# Minibinder design against a FeoC domain protein

The target is the transcriptional regulator HTH-type FeoC domain-containing protein from Pararhodospirillum.

Target sequence: MILQRLKTTLRTRREASLGDLSREMEAAPEAVETMLDHWIARGQVEKRAPACSKSGCSCGKKTDGALYVWTGT

Starting binder sequence: NYSEEVVDRIVKEVERRVKPFVEEFLKYFGEDAEEFLKIIPKFIERVVVKVLKENGLPLDKELIDRASRRVRRRIYKRNNKKLRKFFN

The two are predicted to dock like this:
């Protein structure tokens, strides 16, 4: 179940990028963003700047999009 | 501006992509159901925009709105048994 699985995954990992979540859920990034926006509005998730390797590291930076952090209990 | 055939093709593809999300959402009604009814139209719109881009079509507001409304109607009709408590 995509909705419950996404919530559990983020709670367990505490933080994950949009790309990681999209791949794990096998869902379009648009669907994942929409679900995350819901939890952000409730104060359960926080959106942060993309977690790209700082300078000089181009190894698979797969620009995974924004980082989402679970801030609820 | 756009033929019904083009709009229908876009609507069908968007519906295909949106359907699994809506079906999962309908299984997990709970305290979040009211908020998810607010975000489903946004999700549909995002998918409409993506499909339009993939087909090389302009991101025309009227086309986006028209396709989004048709997708919502088709999804709600197909799932109305579970959605009735939100529309009744």
């Amino acid at each position: 179940m995509i909705l419950q699985r996404l919530k559990t995954t983020l709670r367990t990992r505490r933080e994950a990028s949009l790309g990681d979540l999209s791949r794990e859920m096998e869902a379009a990034p648009e669907a994942v963003e929409t679900m995350l926006d819901h939890w952000i509005a409730r104060g359960q998730v926080e959106k942060r700047a993309p977690a790209c390797s700082k300078s000089g590291c181009s190894c698979g930076k797969k620009t995974d999009g924004a980082l989402y952090v679970w801030t609820g209990t | 501006n756009y033929s019904e055939e083009v709009v229908d093709r876009i609507v069908k593809e968007v519906e295909r992509r949106v359907k699994p999300f809506v079906e999962e959402f309908l299984k997990y009604f709970g305290e979040d159901a009211e908020e998810f009814l607010k975000i489903i139209p946004k999700f549909i719109e995002r998918v409409v925009v993506k499909v339009l881009k993939e087909n090389g079509l302009p991101l025309d507001k009227e086309l986006i709105d028209r396709a989004s409304r048709r997708v919502r109607r088709r999804i709600y009709k197909r799932n109305n048994k579970k959605l009735r408590k939100f529309f009744n």

All structures and binding changes here are computed predictions, with no measurement to confirm them.

## The binder's first two helices

The first trial puts lysine in place of binder Arg46, in helix 2 of a starting design that has no reliable pose. The short prediction: likely no change in binding. The pose remains uncertain, and the starting design stays the incumbent.

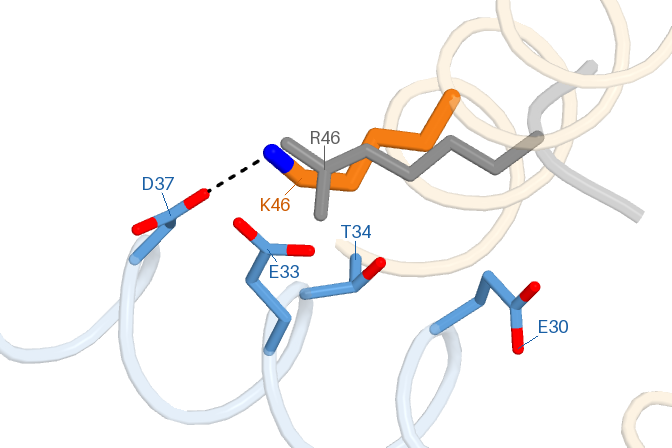
Lysine in place of Arg46 near target Glu30, Glu33, Thr34 and Asp37, with the old side chain gray, the new one orange and the target's residues blue. Only one of the repeated predictions is pictured each time, with dashes for its possible hydrogen bonds; the text follows the consensus of the predictions, so the two can differ.

Next comes tyrosine in place of Phe21, in helix 1, again with no dependable contacts to start from. The change seems to help predicted binding greatly, and the variant becomes the incumbent. A defined pose appears, with Tyr21 against target Ala27, Ala28 and Ala31 and hydrogen-bonded to the Ala28 backbone. Small alanines leave room for a ring, and the added hydroxyl probably anchors it.

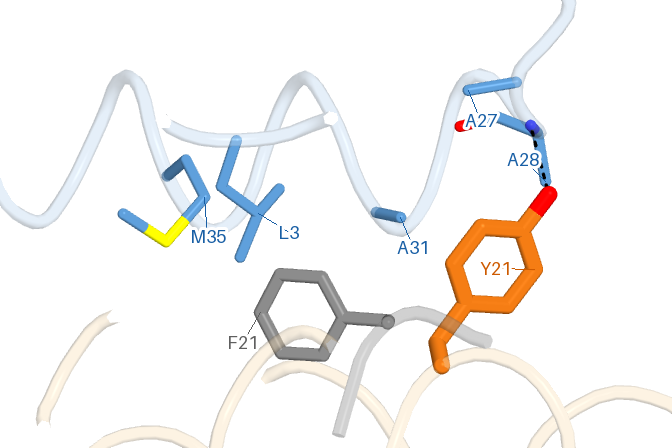
Tyrosine in place of Phe21, with target Leu3, Ala27, Ala28, Ala31 and Met35.

## Helix 2 along target Thr34

Leucine goes in place of both Glu24 and Phe43, and arginine in place of Lys42. Glu24, in helix 1, lies against target Ile2 and Leu3 and hydrogen-bonds to the Ile2 backbone. Lys42 grazes target Thr34, while Phe43 covers Glu30, Ala31 and Thr34. Together, the substitutions make the modelled binding far worse. Leu24 keeps only Ile2, Leu43 meets the same partners as before, and Arg42 forms a salt bridge with target Asp37. The lost hydrogen bond or the smaller side chain at 43 may outweigh that gain.

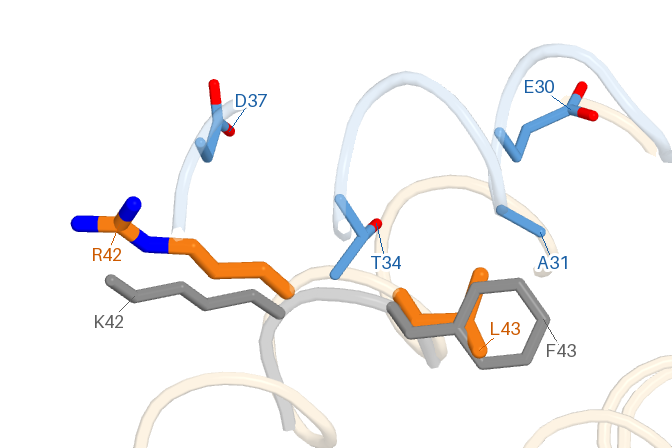
Leucine in place of Phe43 and arginine in place of Lys42, with target Glu30, Ala31, Thr34 and Asp37.

The following trial has glutamine alone in place of Lys42, at the edge of target Thr34. This variant is expected to bind on par with the incumbent, which stays. Gln42 is just as peripheral, suggesting that the charge here matters little.

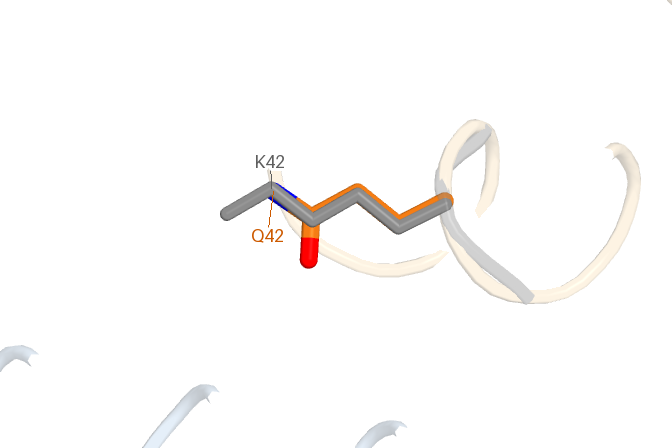
Glutamine in place of Lys42, with no target residue close enough to draw.

## Helix 1 and the target's N-terminus

Proline goes in place of Tyr28, and asparagine in place of Asp32. Tyr28 nestles among target Leu3, Gln4, Met35 and Trp39 and hydrogen-bonds to Trp39, whereas Asp32, in a loop, has no lasting contact. If tested, the pair is expected to come out behind the incumbent. Pro28 has no stable partner, Asn32 only brushes target His38 and Arg42, and binder Phe29 and Ile39 lose His38. Proline removes the aromatic ring and may also distort the end of helix 1.

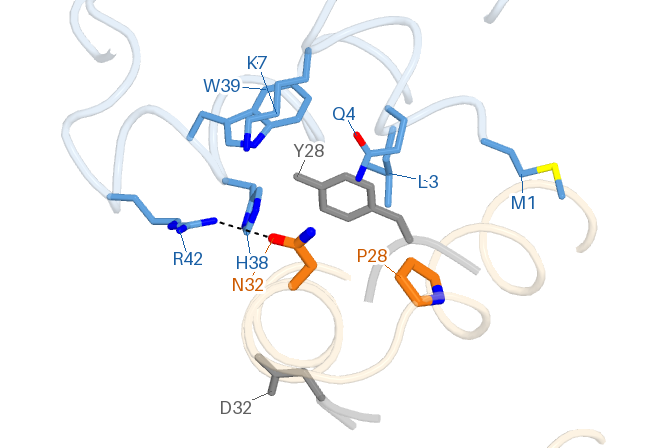
Proline in place of Tyr28 and asparagine in place of Asp32, with target Met1, Leu3, Gln4, Lys7, His38, Trp39 and Arg42.

Another trial combines valine in place of Glu24, aspartate in place of Tyr28 and lysine in place of Arg46. Glu24 and Tyr28 share target Leu3. Arg46 lies along target Glu30 and Glu33, forms salt bridges with Glu33 and Asp37, and hydrogen-bonds to Thr34. Following these substitutions, the target is predicted to be bound less well. Val24 keeps only Ile2, Lys46 loses the Glu33 bridge and Thr34 bond, and binder Phe25 leaves Leu3. Asp28 hydrogen-bonds to the target backbone from Met1 to Leu3, probably a poor trade for tyrosine's hydrophobic packing.

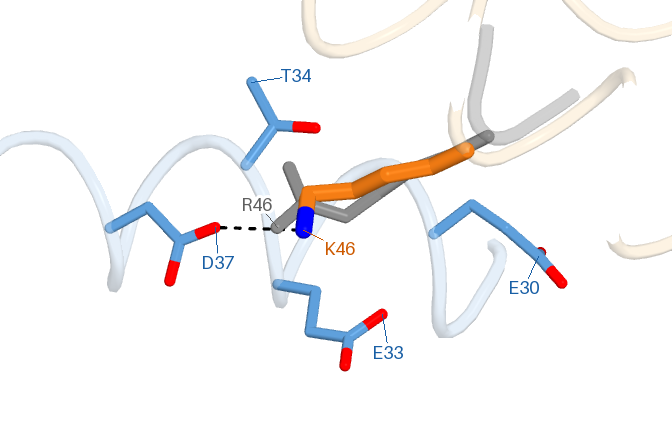
Lysine in place of Arg46, with target Glu30, Glu33, Thr34 and Asp37.

## The middle of the interface and its margins

Here aspartate goes in place of Glu24, phenylalanine in place of Ile39 and arginine in place of Lys42. Glu24 holds the target's Ile2 backbone, Ile39 rests on Thr34 and His38, and Lys42 skims Thr34. In short, predicted binding is likely unchanged, and the incumbent stays. Phe39 adds target Met35 and Arg42 just reaches Asp37, but Asp24 loses Leu3 and the backbone bond, and binder Glu35 lets go of His38. Gains and losses may cancel.

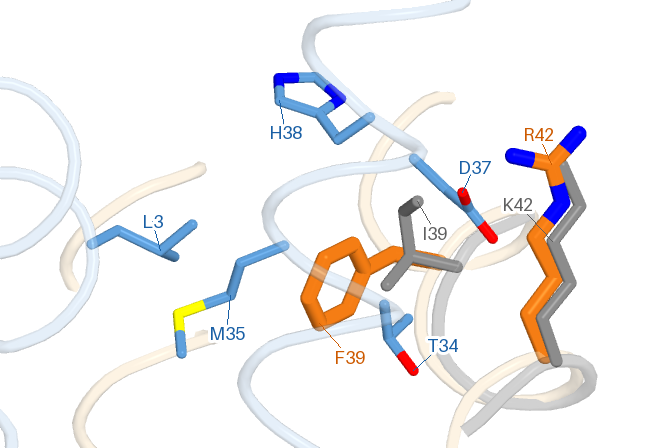
Phenylalanine in place of Ile39 and arginine in place of Lys42, with target Leu3, Thr34, Met35, Asp37 and His38.

The next substitution is tryptophan in place of Phe43, the ring over target Glu30, Ala31 and Thr34. It seems to hurt modelled binding badly. Trp43 touches the same residues, so the contacts do not explain the loss. The larger ring may fit poorly so close to the target helix.

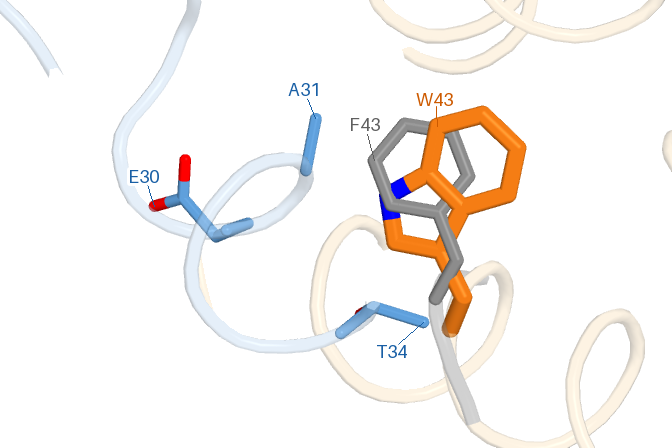
Tryptophan in place of Phe43, with target Glu30, Ala31 and Thr34.

Arginine now goes in place of both Asp8 and Glu45, and leucine in place of Lys27. Only Lys27, in helix 1, has a steady partner, target Met1. The set makes the binder bind better in the prediction, and it is carried forward. Leu27 stays on Met1, neither arginine makes a lasting contact, and binder Arg46 gains packing against Thr34. Leucine may suit methionine better, or the added positive charge may favor the target's acidic patch; the trial cannot separate these effects.

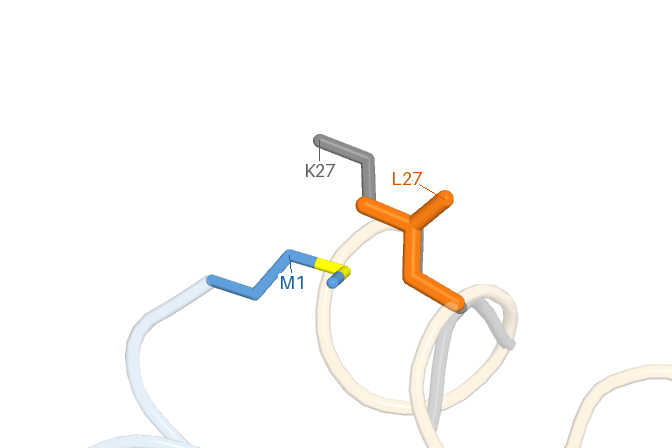
Leucine in place of Lys27, with target Met1.

Tyrosine in place of Ile39 is paired with asparagine in place of Arg46. Ile39 sits on target Thr34 and His38, while Arg46 spans Glu30, Glu33, Thr34 and Asp37. The variant is expected to bind much more weakly than the incumbent. Tyr39 adds Asp37 and binder Lys42 bridges to it, but Asn46 retains only Glu30, and binder Glu35 loses its packing with His38. A short, neutral side chain at 46 probably cannot serve this acidic patch.

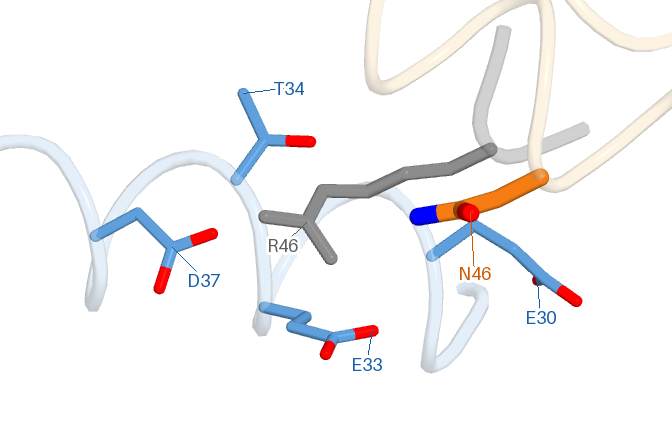
Asparagine in place of Arg46, with target Glu30, Glu33, Thr34 and Asp37.

## The contacts around target Leu3

This trial has asparagine in place of Lys19, aspartate in place of Glu24 and leucine in place of Phe43. Lys19 has no steady partner, Glu24 meets target Ile2 and Leu3, and Phe43 covers Glu30, Ala31 and Thr34. If tested, the variant should fall behind the incumbent, according to the prediction. Asn19 stays unengaged, Asp24 keeps the backbone bond but loses Leu3, and Leu43 loses Glu30. The pose shifts: binder Tyr21, Tyr28 and Ile39 gain contacts at the target's N-terminus, while Tyr21 loses packing with Ala28 and Phe25 leaves Leu3 and Met35. The smaller side chains may let the helices slip.

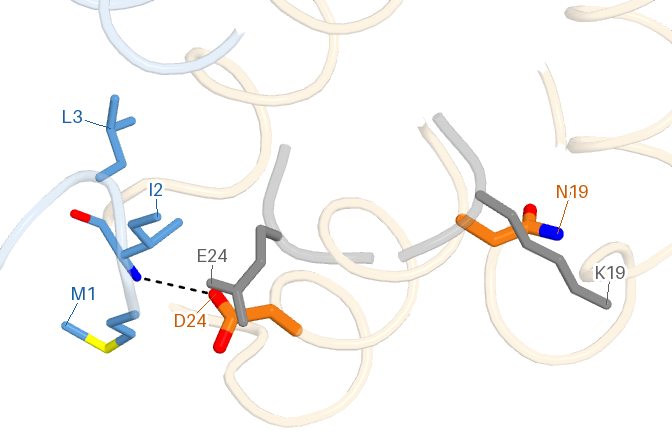
Aspartate in place of Glu24 and asparagine in place of Lys19, with target Met1, Ile2 and Leu3.

Serine goes in place of Glu24, and aspartate in place of Tyr28, changing the binder's partners for target Ile2 and Trp39 respectively. With this pair, the target is expected to be bound worse than by the incumbent. Ser24 touches Ile2 without the hydrogen bond, and Asp28 turns to Met1 and Leu3, bonding to the Leu3 backbone. Binder Tyr21 gains Ile2 and Phe29 trades Met35 for Leu3, while Phe25 loses Leu3 and Arg46 loses packing with Thr34. The hydrophobic cluster appears to rearrange unfavorably.

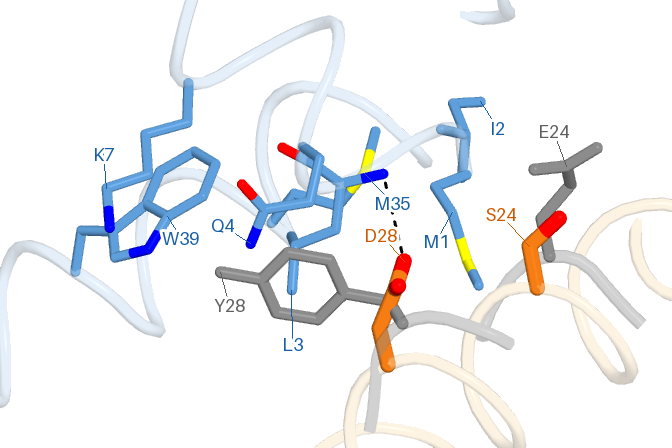
Aspartate in place of Tyr28 and serine in place of Glu24, with target Met1, Ile2, Leu3, Gln4, Lys7, Met35 and Trp39.

## The acidic patch and the end of helix 1

Valine goes in place of Tyr28, glutamine in place of Phe29 and tyrosine in place of Arg46. The old rings share target Met35, with Phe29 also on His38, and Arg46 bridges to Glu33 and Asp37. The short version of the prediction: likely far worse binding. No reliable pose remains, plausibly because aromatic packing and charge pairing are removed together.

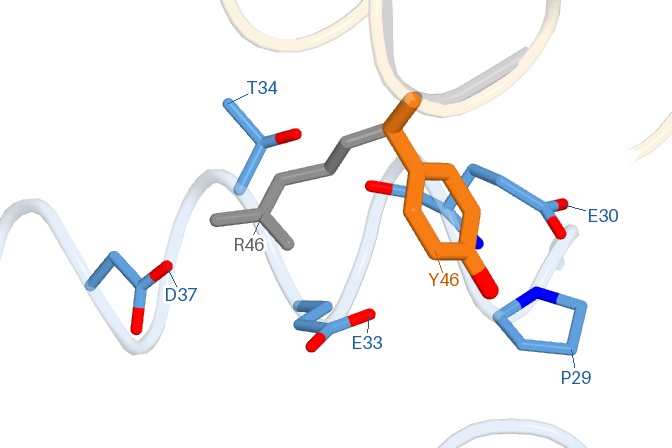
Tyrosine in place of Arg46, laid onto the earlier design's pose, with target Pro29, Glu30, Glu33, Thr34 and Asp37.

Arginine in place of Gly30 comes with lysine in place of Arg46. Gly30 is a loop residue without a steady contact, and Arg46 has its salt bridges and its hydrogen bond to target Thr34. The change seems to help computed binding, and this variant becomes the incumbent. Arg30 lightly touches target Met1. Lys46 keeps the packing and salt bridges but drops the Thr34 bond, and binder Tyr28 loses packing with Trp39 while still hydrogen-bonding to it. These contacts do not explain the gain, and neither substitution can be credited alone.

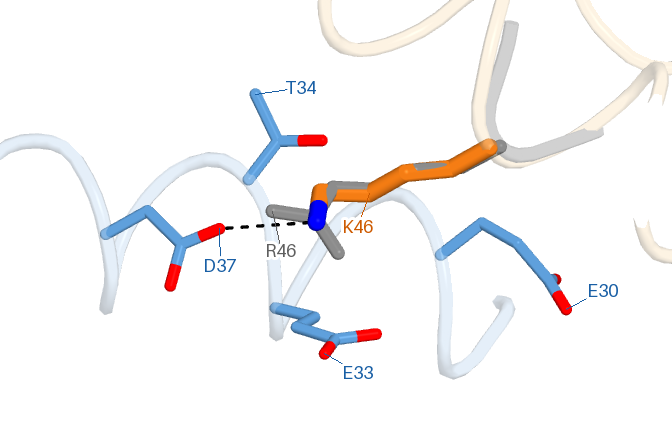
Lysine in place of Arg46, with target Glu30, Glu33, Thr34 and Asp37.

Next are serine in place of Glu24, which bonds to the target's Ile2 backbone, and arginine in place of Lys46, which pairs with Glu33 and Asp37. They make the binder's predicted hold on the target weaker. Arg46 restores the Thr34 hydrogen bond, while Ser24 keeps only Leu3. Losing Ile2 is a plausible cause, though the return to arginine may contribute.

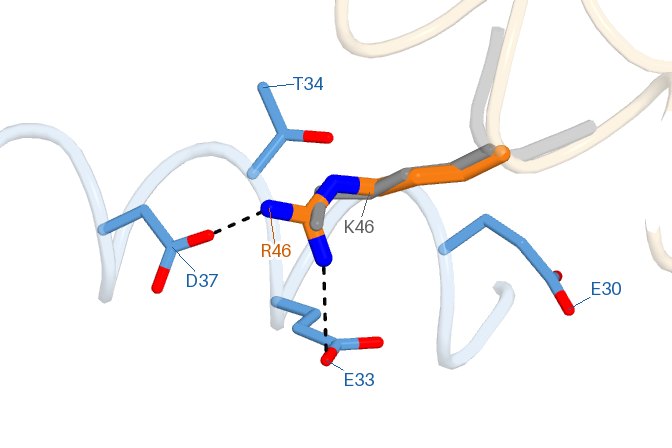
Arginine in place of Lys46, with target Glu30, Glu33, Thr34 and Asp37.

## Target Met35 and its neighbors

Serine goes in place of Val6, aspartate in place of Tyr28 and glutamate in place of Lys38. Only Tyr28 steadily engages the target, at Leu3, Gln4, Met35 and Trp39. The variant is predicted to show far weaker binding than the incumbent. Ser6 stays unengaged, Glu38 bridges to target Arg42, and Asp28 again meets Met1 and Leu3. Binder Phe25 trades Leu3 for Ile2, and Glu24 loses Leu3 and its backbone bond. The new salt bridge apparently cannot offset this disruption.

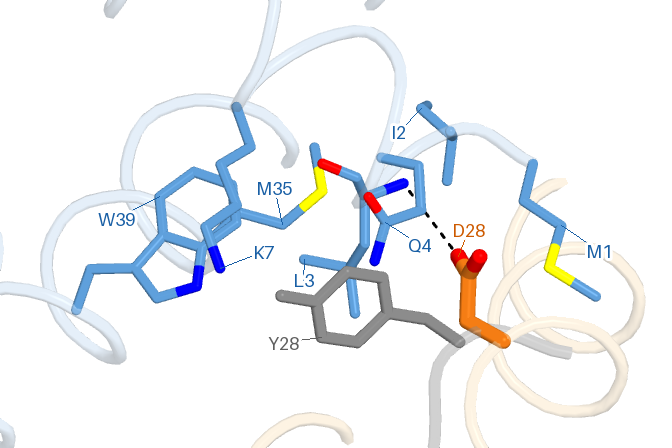
Aspartate in place of Tyr28, with target Met1, Ile2, Leu3, Gln4, Lys7, Met35 and Trp39.

Aspartate in place of Tyr28 is also tried with methionine in place of Ile39. Tyr28 reaches from target Leu3 to Trp39, and Ile39 rests on Thr34 and His38. If tested, this pair is predicted to finish far behind the incumbent. Met39 adds Met35, and Asp28 bonds to the Ile2 and Leu3 backbone. Binder Tyr21 gains Ile2 and Phe29 gains Leu3, but Glu24 and Phe25 lose Leu3, and Glu24 its hydrogen bond. Aspartate may compete for the backbone that Glu24 held while leaving the tyrosine's site empty.

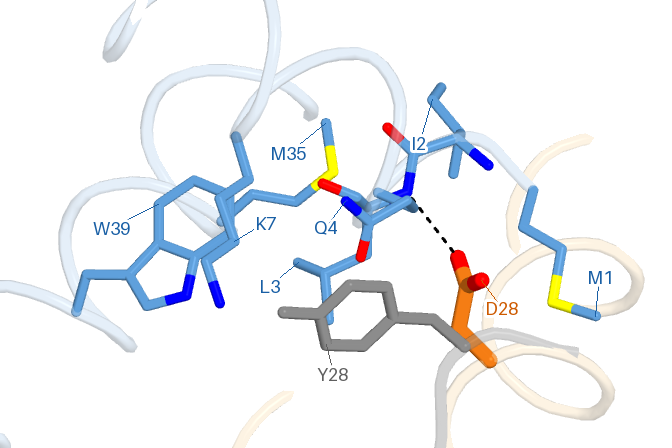
Aspartate in place of Tyr28, with target Met1, Ile2, Leu3, Gln4, Lys7, Met35 and Trp39.

## What the target wants

The best design carries Arg8, Tyr21, Leu27, Arg30, Arg45 and Lys46. It has a confidently modelled interface and is predicted to bind far better than the start.

Final binder sequence: NYSEEVVRRIVKEVERRVKPYVEEFLLYFREDAEEFLKIIPKFIRKVVVKVLKENGLPLDKELIDRASRRVRRRIYKRNNKKLRKFFN

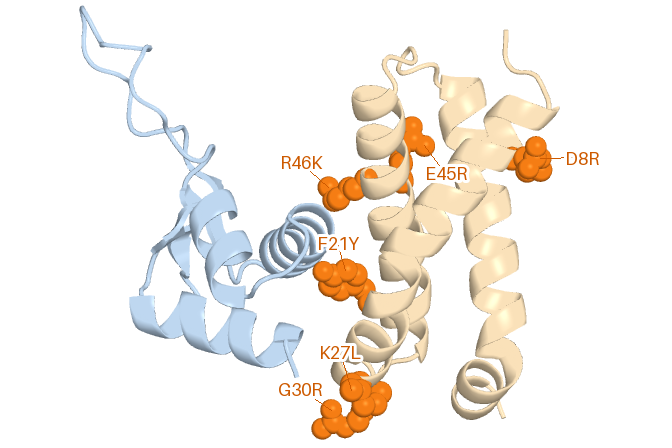
The final complex, with the target pale blue, the binder pale orange and the side chains that differ from the start as orange spheres.

On helix 1, the predictions most clearly favor tyrosine at 21, lying on the target's alanines and bonding to the Ala28 backbone. They also favor glutamate at 24 for the Ile2 backbone and tyrosine at 28 between Leu3, Met35 and Trp39, although both were only changed alongside other positions. Binder Phe25, Leu27 and Phe29 complete this hydrophobic face.

On helix 2, they favor phenylalanine at 43, a hydrophobic residue at 39, and a long, positive side chain at 46 for target Glu33 and Asp37. Binder Glu35 holds target His38, and Val47 and Lys50 meet Glu30, though none of these was varied. Position 42 tolerates glutamine.

The predictions argue against tryptophan at 43 and, less directly, against leucine there, neutral residues at 46, and small or acidic residues at 28. New salt bridges or backbone hydrogen bonds do not rescue the modelled binding of variants that give up these central contacts.